# Side-chain replacements in a nanobody against sigma-E

A tryptophan, with its broad ring and hydrogen-bonding NH, is the most distinctive residue of a helical site on the ECF RNA polymerase sigma-E factor from Myxococcota. Around it lie valines, phenylalanines and several polar or charged side chains. The binder is a nanobody with three binding loops, CDR1, CDR2 and CDR3.

Target sequence: MPAVRDDTDLQLIERWREGDRRAGNLLVDRYFAQLRAFFLTAVGDADREDLVQETFRRLVSAVPNFEGRSSFRTYLFKIARFTLLDFLRQRYRGKGEFDPMLHSVEDVDGVSPSHLVTAIERHQQLLGCVRKLPVETKQLLELYYWHDHTAAELAEGFGIPERTLRSRLVAARNRLHACMQDGAAPTNELDLALEGQLRQIGEFLRSGRVT

Starting nanobody: EVQLVESGGGLVQPGGSLRLSCAASGRITSSSAMAWYRQAPGKGRELVAGIAFFNRTNYADSVKGRFTISRDNAKNTLYLQMNSLRPEDTAVYYCAADKRPIRLFGPFDEEDLDYWGQGTLVTVSS

Predicted complex (target, then binder):
Amino acid sequence: MPAVRDDTDLQLIERWREGDRRAGNLLVDRYFAQLRAFFLTAVGDADREDLVQETFRRLVSAVPNFEGRSSFRTYLFKIARFTLLDFLRQRYRGKGEFDPMLHSVEDVDGVSPSHLVTAIERHQQLLGCVRKLPVETKQLLELYYWHDHTAAELAEGFGIPERTLRSRLVAARNRLHACMQDGAAPTNELDLALEGQLRQIGEFLRSGRVT
Amino acid sequence: EVQLVESGGGLVQPGGSLRLSCAASGRITSSSAMAWYRQAPGKGRELVAGIAFFNRTNYADSVKGRFTISRDNAKNTLYLQMNSLRPEDTAVYYCAADKRPIRLFGPFDEEDLDYWGQGTLVTVSS
């Protein structure tokens, strides 16, 4: 048989639902490294492996109900997002109700980033500030800048208009500027530089040097 | 680098039992696929049993109900418990593993398994 590396995600999902187990394996292999990188700044190494496994466990259970309303990538990372939120909720229970619009990963006791984050020698202050963002805001920013999601994909995955999503990205960057510079509103030049730093981190993550 | 070392083979009477072990070194994870294959004299290798993510197992029809595959992730060791052995089970048994860090479903074709042990001989004779 010819090589199957060019099959689309949709073709693989359809084959998988029809019973082709090889198609399922190919699909998850395509996204394994990216999924591991998604959890890198949120949780430590052991928890990261557990969350990757739980995400794929949930995916296997969810595939029969995949309706094709979104790309597979958007669907997979939606599962990953909620897997992380469930993990954080469980560890936060002694402190009240966890609100991902208000609380960060730093608000949850016993949760630290992967040791591999230290290999990103540049941008450590920025990475620290990203961890202080509310979790939903952190996830939005990381998917956009580090995991190649378009604004349209994210708007669909978060269930909000694209205009609202773009406003939230601006607000996220403003919170990062405040965290790094202690207060003043950024100039357009400073904001473009921040976007450049965020993209540099994304390039480093995709290089495989920390995965 | 991954190395696979089988042990536990030997001579056994029909109806007897053996337990094979495969010690893996390197980066075999609990989500990796591993399998036992066997090769009788003059024949090709055939799948006996496989184990994948969430300990999903598969067995060749000829061994279902008699053989049990398992693994101990803390010891990085794959096992094959073989009961009710028959002369046709006589073969060299090979441990094999997928290089990919995750595989949701097994078993897979021989070409999908990247690491192979040297084999252990099982002889079932009266």

Residues are numbered sequentially along each chain, without an antibody numbering scheme. Nothing here is measured: structures and effects on binding alike are computed predictions.

## Leu104Glu

Is it true that, compared with the starting design, Leu104Glu changes binding very little?

No, predicted binding deteriorates. Leu104 in CDR3 rests against the target's Trp16, Val28 and Val60, while its backbone hydrogen-bonds to the target's Asn25. With glutamate, the nanobody cannot be placed reliably, probably because a charge is costly to bury among nonpolar side chains. Leucine stays.

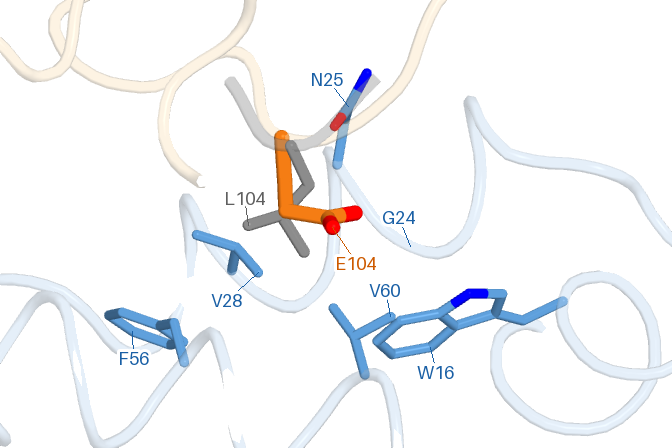
Leu104Glu is shown with the old side chain in gray, the new one in orange and target residues, including Trp16, Val28 and Val60, in blue. Here and below, any dashes link polar atoms that lie close in one sampled model; some don't hold up in repeat predictions, and the text doesn't count them.

## Phe53Tyr and Phe108Val

What are Phe53Tyr and Phe108Val likely to do to binding?

Likely diminish it. Phe53 in CDR2 lies against the target's Gln53 and Phe56, whereas Phe108 in CDR3 has no consistent target contact. The variant's position on the target is uncertain. The added hydroxyl may fit poorly, or valine may give CDR3 less support, but the effects cannot be separated. Neither replacement is kept.

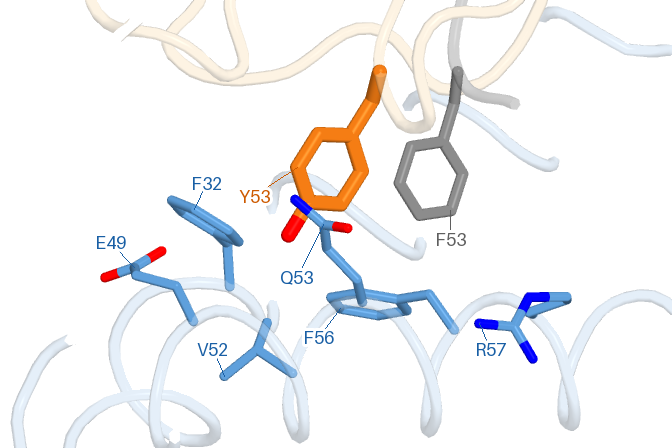
Phe53Tyr appears with target residues including Gln53, Phe56 and Arg57.

## Ala52Asp and Phe108Tyr

Is the variant with Ala52Asp and Phe108Tyr a gain, a loss or neutral for binding?

Neutral, by prediction. Neither position 52 in CDR2 nor 108 in CDR3 holds a steady target contact, before or after. Elsewhere, the binder's Phe53 gains a backbone hydrogen bond to target Gln53 and its Phe54 meets target Phe56, while its Arg103 leaves target Asn25. These shifts may offset one another, and the starting design remains the best so far.

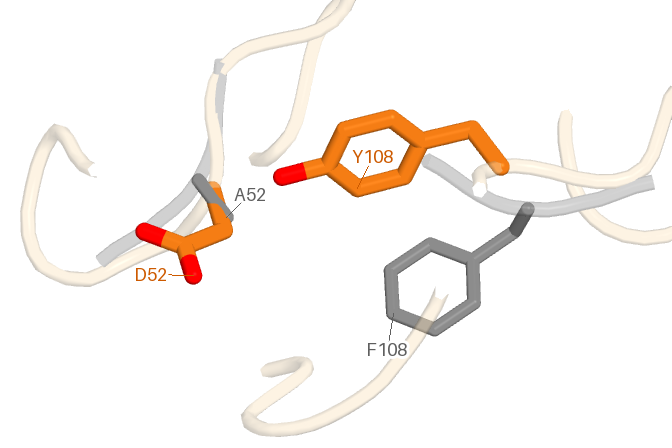
Ala52Asp and Phe108Tyr are shown with the old binder laid onto the new pose and no target residue near enough to draw.

## Leu104Val

True or false: does Leu104Val leave binding much as it is in the best design so far?

False; computed binding weakens, and no dependable pose emerges. Valine is nonpolar like leucine, but it is shorter and branches next to the backbone. It may be unable to span the target's Trp16, Val28 and Val60, which suggests that this CDR3 position needs reach as well as hydrophobicity. Leu104 is retained.

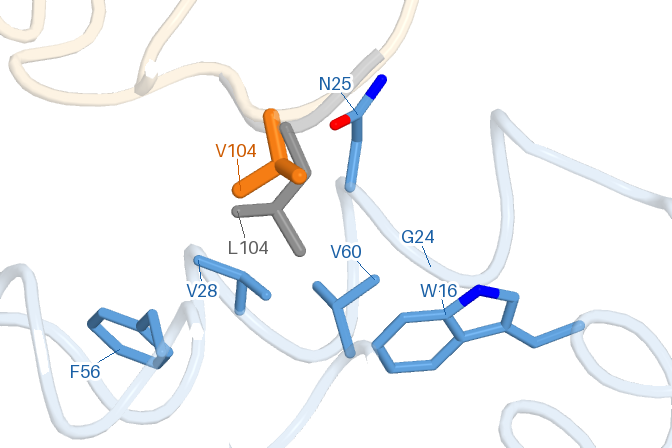
Leu104Val is drawn with target residues including Trp16, Val28 and Val60.

## Pro101Gly

What effect is Pro101Gly likely to have on binding?

It likely reduces it. Pro101 in CDR3 sits against the target's Phe32, and the glycine variant has no well-defined placement. Proline restricts the backbone and offers a nonpolar ring, while glycine is flexible and has no side chain, so the replacement could cost both packing and loop shape. It is dropped.

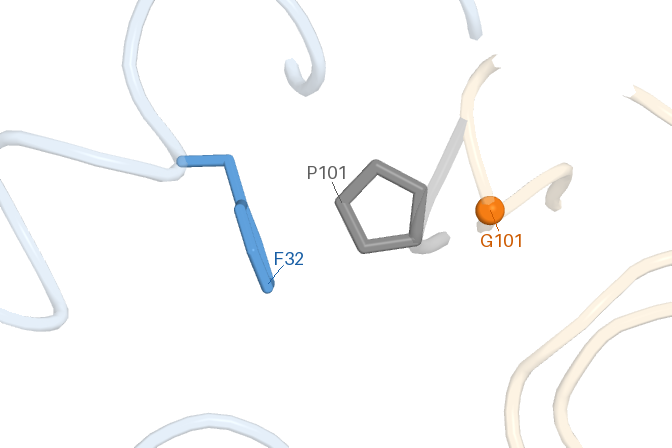
The Pro101Gly variant is laid onto the earlier design's pose, with the target's Phe32.

## Pro101Val and Arg103Gln

Do Pro101Val and Arg103Gln together count as a gain, a loss or neutral?

A loss in predicted binding. In CDR3, Pro101 touches the target's Phe32 and Arg103 touches the target's Asn25; the variant is modelled too uncertainly to assign new contacts. Valine lacks proline's backbone constraint, and glutamine lacks arginine's length and charge. Either could be responsible, and both original residues stay.

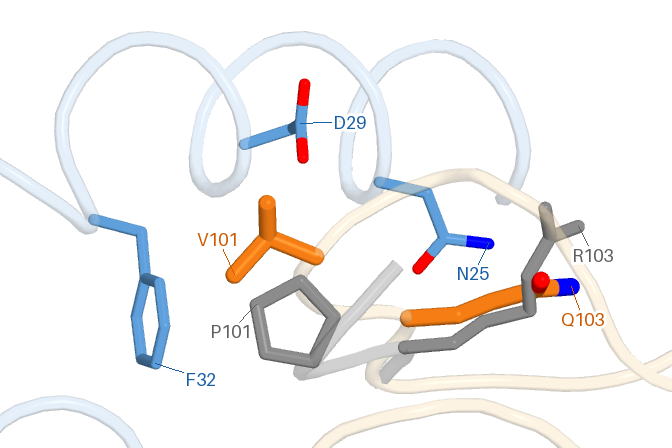
Pro101Val and Arg103Gln appear with the target's Asn25, Asp29 and Phe32.

## Phe105Tyr

Is it true that Phe105Tyr makes little difference to binding, relative to the best design so far?

No, predicted binding improves. Phe105 in CDR3 leans on the target's Trp16 and Arg21, with a backbone hydrogen bond to the target's Asn25. Tyrosine preserves all of this and adds a hydrogen bond to Trp16. The likely advantage is that its hydroxyl finds a polar partner without disturbing the ring's packing. Tyr105 is carried forward.

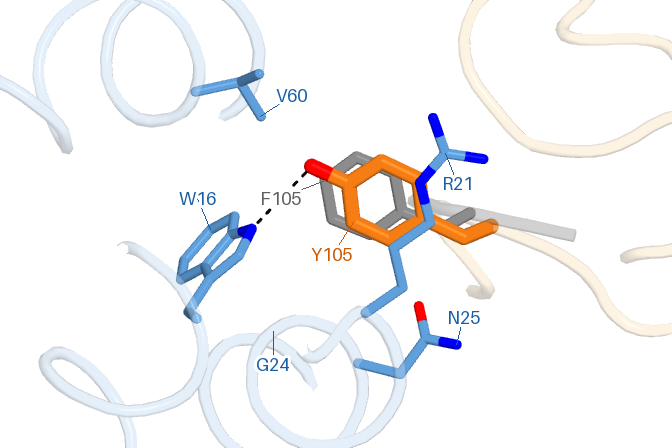
Phe105Tyr is shown with target residues including Trp16, Arg21 and Asn25.

## Arg103Tyr

What is Arg103Tyr likely to do to binding?

Likely diminish it greatly. Arg103 in CDR3 runs alongside the target's Asn25, and with tyrosine no convincing complex is predicted. A stiff, uncharged ring may be a poor substitute for a flexible, positive side chain on this polar stretch near the target's acidic Asp29. Arginine remains.

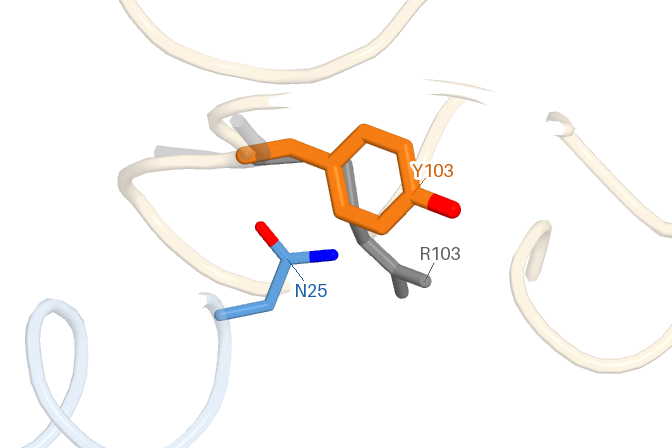
Arg103Tyr is drawn with the target's Asn25.

## Asp112Trp

Which label fits Asp112Trp with respect to binding: gain, loss or neutral?

A predicted loss. In the best design so far, Asp112 in CDR3 only grazes the target's Arg22, and the tryptophan variant cannot be positioned with confidence. So faint a contact hardly explains the result, although losing a negative charge near arginine or crowding the loop could contribute. Asp112 stays.

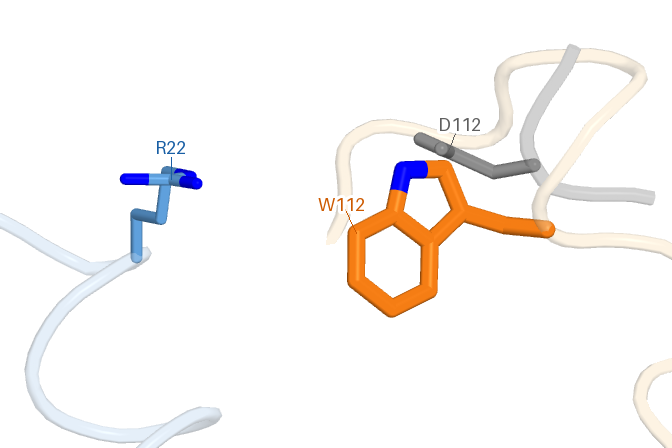
Asp112Trp appears with the target's Arg22.

## Ile102Val and Leu104Asp

True or false: do Ile102Val and Leu104Asp leave binding close to that of the best design so far?

False; modelled binding deteriorates sharply. In CDR3, Ile102 contacts the target's Val28, Phe32 and Phe56, and Leu104 covers the target's Trp16, Val28 and Val60. The variant, which has no trustworthy pose, shortens both side chains and brings a charge to this nonpolar surface. Aspartate is a plausible culprit given Leu104Glu, but valine's share is unknown. Both are discarded.

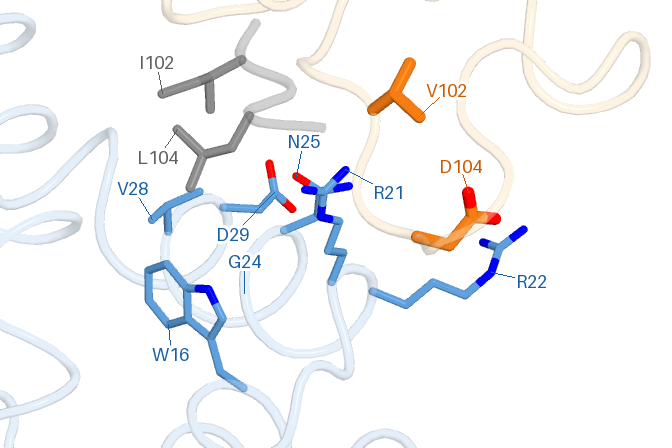
The Ile102Val and Leu104Asp variant is laid onto the earlier design's pose, with target residues including Trp16, Asn25 and Val28.

## Ser31Gly and Ile102Phe

How are Ser31Gly and Ile102Phe likely to affect binding?

They likely enhance it. Position 31 in CDR1 only brushes the target's Gln53, whether serine or glycine. In CDR3, Phe102 keeps isoleucine's contacts with the target's Val28, Phe32 and Phe56 and also reaches Gln53. The binder's Arg100 and Arg103 gain salt bridges to target Asp29, and Arg103 hydrogen-bonds to the backbone of target Asn25, while the binder's Phe53 loses contact with target Phe56.

The larger ring plausibly fills this aromatic patch better, although glycine may also contribute. Both replacements join Tyr105 in the best design so far.

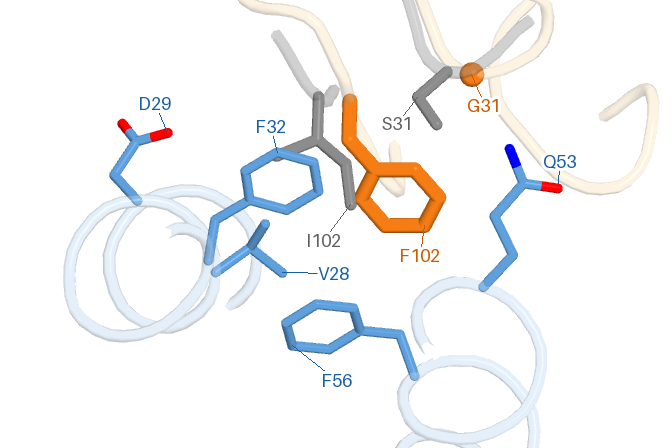
Ser31Gly and Ile102Phe are shown with target residues including Val28, Phe32, Gln53 and Phe56.

## Phe102Met and Asp112Ile

Is the variant with Phe102Met and Asp112Ile a gain, a loss or neutral?

A loss in computed binding. In CDR3, Met102 still meets the target's Val28 and Phe32 but misses its Gln53 and Phe56, and Ile112 cannot make the salt bridge that Asp112 now forms with target Arg22. The binder's Arg103 loses its bonds to target Asn25 and Asp29, and its Phe108 leaves target Arg21. A new backbone hydrogen bond from binder Gly106 to Asn25 apparently does not compensate. Lost packing and lost charge pairing may both matter, and neither replacement is kept.

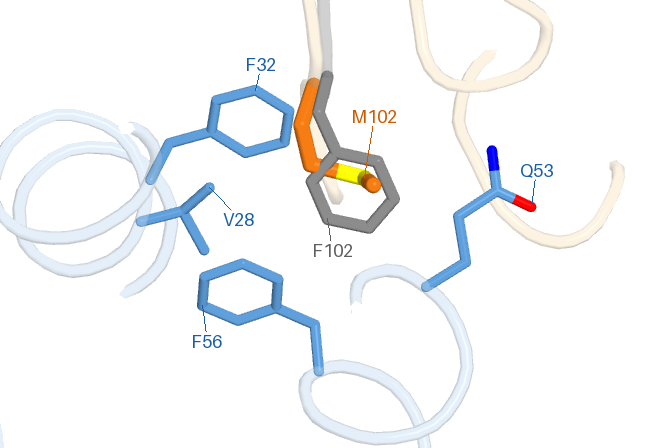
Phe102Met is drawn with the target's Val28, Phe32, Gln53 and Phe56.

## Arg56Lys and Arg103Pro

Is it true that, against the best design so far, Arg56Lys and Arg103Pro hardly alter binding?

No, predicted binding becomes far worse. Arg56 in CDR2 has only a marginal contact with the target's Val60, and lysine has no steady one. In CDR3, Arg103 lies against target Asn25, hydrogen-bonds to its backbone and pairs with target Asp29, whereas proline scarcely reaches Asn25. The binder's Arg100 also loses its salt bridge to Asp29, and its Phe53 parts from target Arg57. Proline, which removes a charge and may distort the loop, is the likelier cause, though it is not tested alone. Both arginines stay.

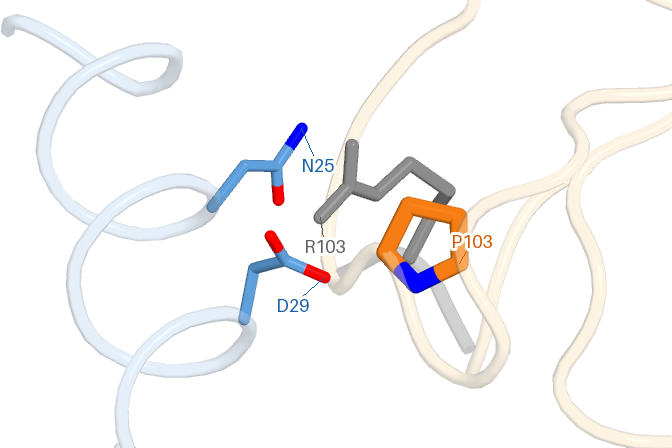
Arg103Pro appears with the target's Asn25 and Asp29.

## Asn58His

What is Asn58His likely to do to binding?

Likely weaken it. Neither asparagine nor histidine at this CDR2 position makes a lasting target contact. In CDR3, Gly106 gains a backbone hydrogen bond to target Asn25, Arg103 loses its hydrogen bond to that residue, and Phe108 separates from the target's Arg21 and Arg22. The effect may be indirect, since contacts at position 58 do not explain it. Asn58 is retained.

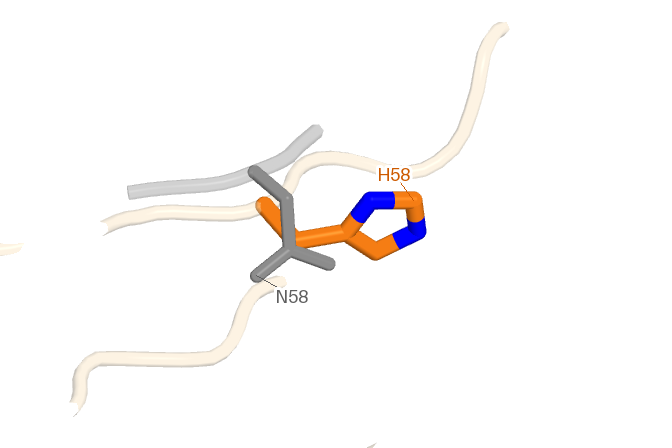
Asn58His is shown with no target residue close enough to draw.

## Phe53Ala

Should Phe53Ala be labelled a gain, a loss or neutral for binding?

A predicted gain. Phe53 in CDR2 touches the target's Gln53 and Arg57, and alanine gives up both contacts. However, the binder's neighbouring Phe54 now settles against the target's Gln53 and Phe56, so removing one ring may let the other fit better. The improvement comes even though the binder's Arg103 loses its hydrogen bond to target Asn25. Ala53 is kept.

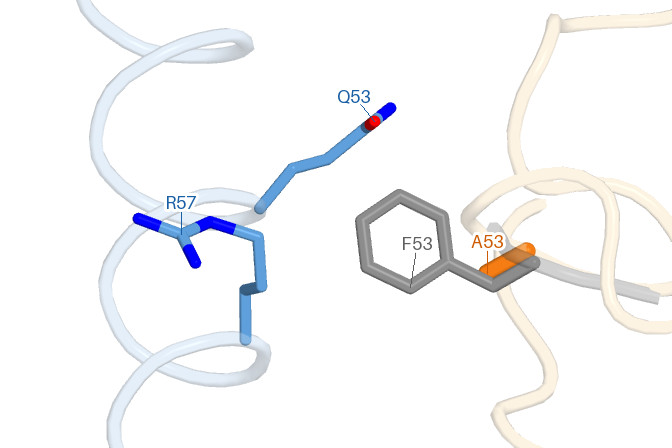
Phe53Ala is drawn with the target's Gln53 and Arg57.

## Ser31Gly, Phe53Ala, Ile102Phe and Phe105Tyr together

The best design overall carries these four replacements. It is predicted to bind far better than the starting nanobody, with moderate confidence in the modelled interface.

Final nanobody: EVQLVESGGGLVQPGGSLRLSCAASGRITSGSAMAWYRQAPGKGRELVAGIAAFNRTNYADSVKGRFTISRDNAKNTLYLQMNSLRPEDTAVYYCAADKRPFRLYGPFDEEDLDYWGQGTLVTVSS

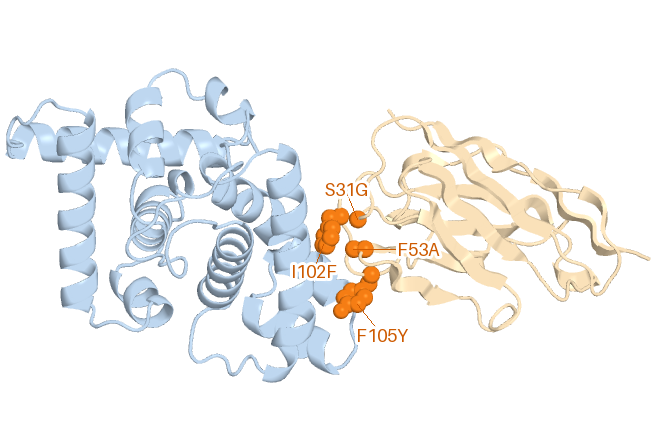
The whole final complex shows the target in pale blue, the binder in pale orange and the side chains that differ from the start as orange spheres.

## What does this target want from a binder?

The predictions favor an interface carried mainly by CDR3, with a nonpolar core. Leucine at 104 covers the target's Trp16, Val28 and Val60, and tyrosine at 105 offers Trp16 both a ring and a hydrogen bond. Proline at 101 meets the target's Phe32. Phenylalanine at 102 spans the target's Val28, Phe32, Gln53 and Phe56, although its support comes only from paired replacements.

Around that core, the favored designs match charges: binder Arg100 and Arg103 face target Asp29, and binder Asp109 and Asp112 face target Arg22, which binder Phe108 also touches. In CDR2, the predictions prefer a small residue at 53 beside an aromatic Phe54.

They disfavor an acidic or shorter side chain at binder position 104, glycine at 101, tyrosine and probably proline at 103, and a bulky nonpolar residue at 112. Histidine at 58 also fares worse, so even a position with no steady target contact is not necessarily free to change.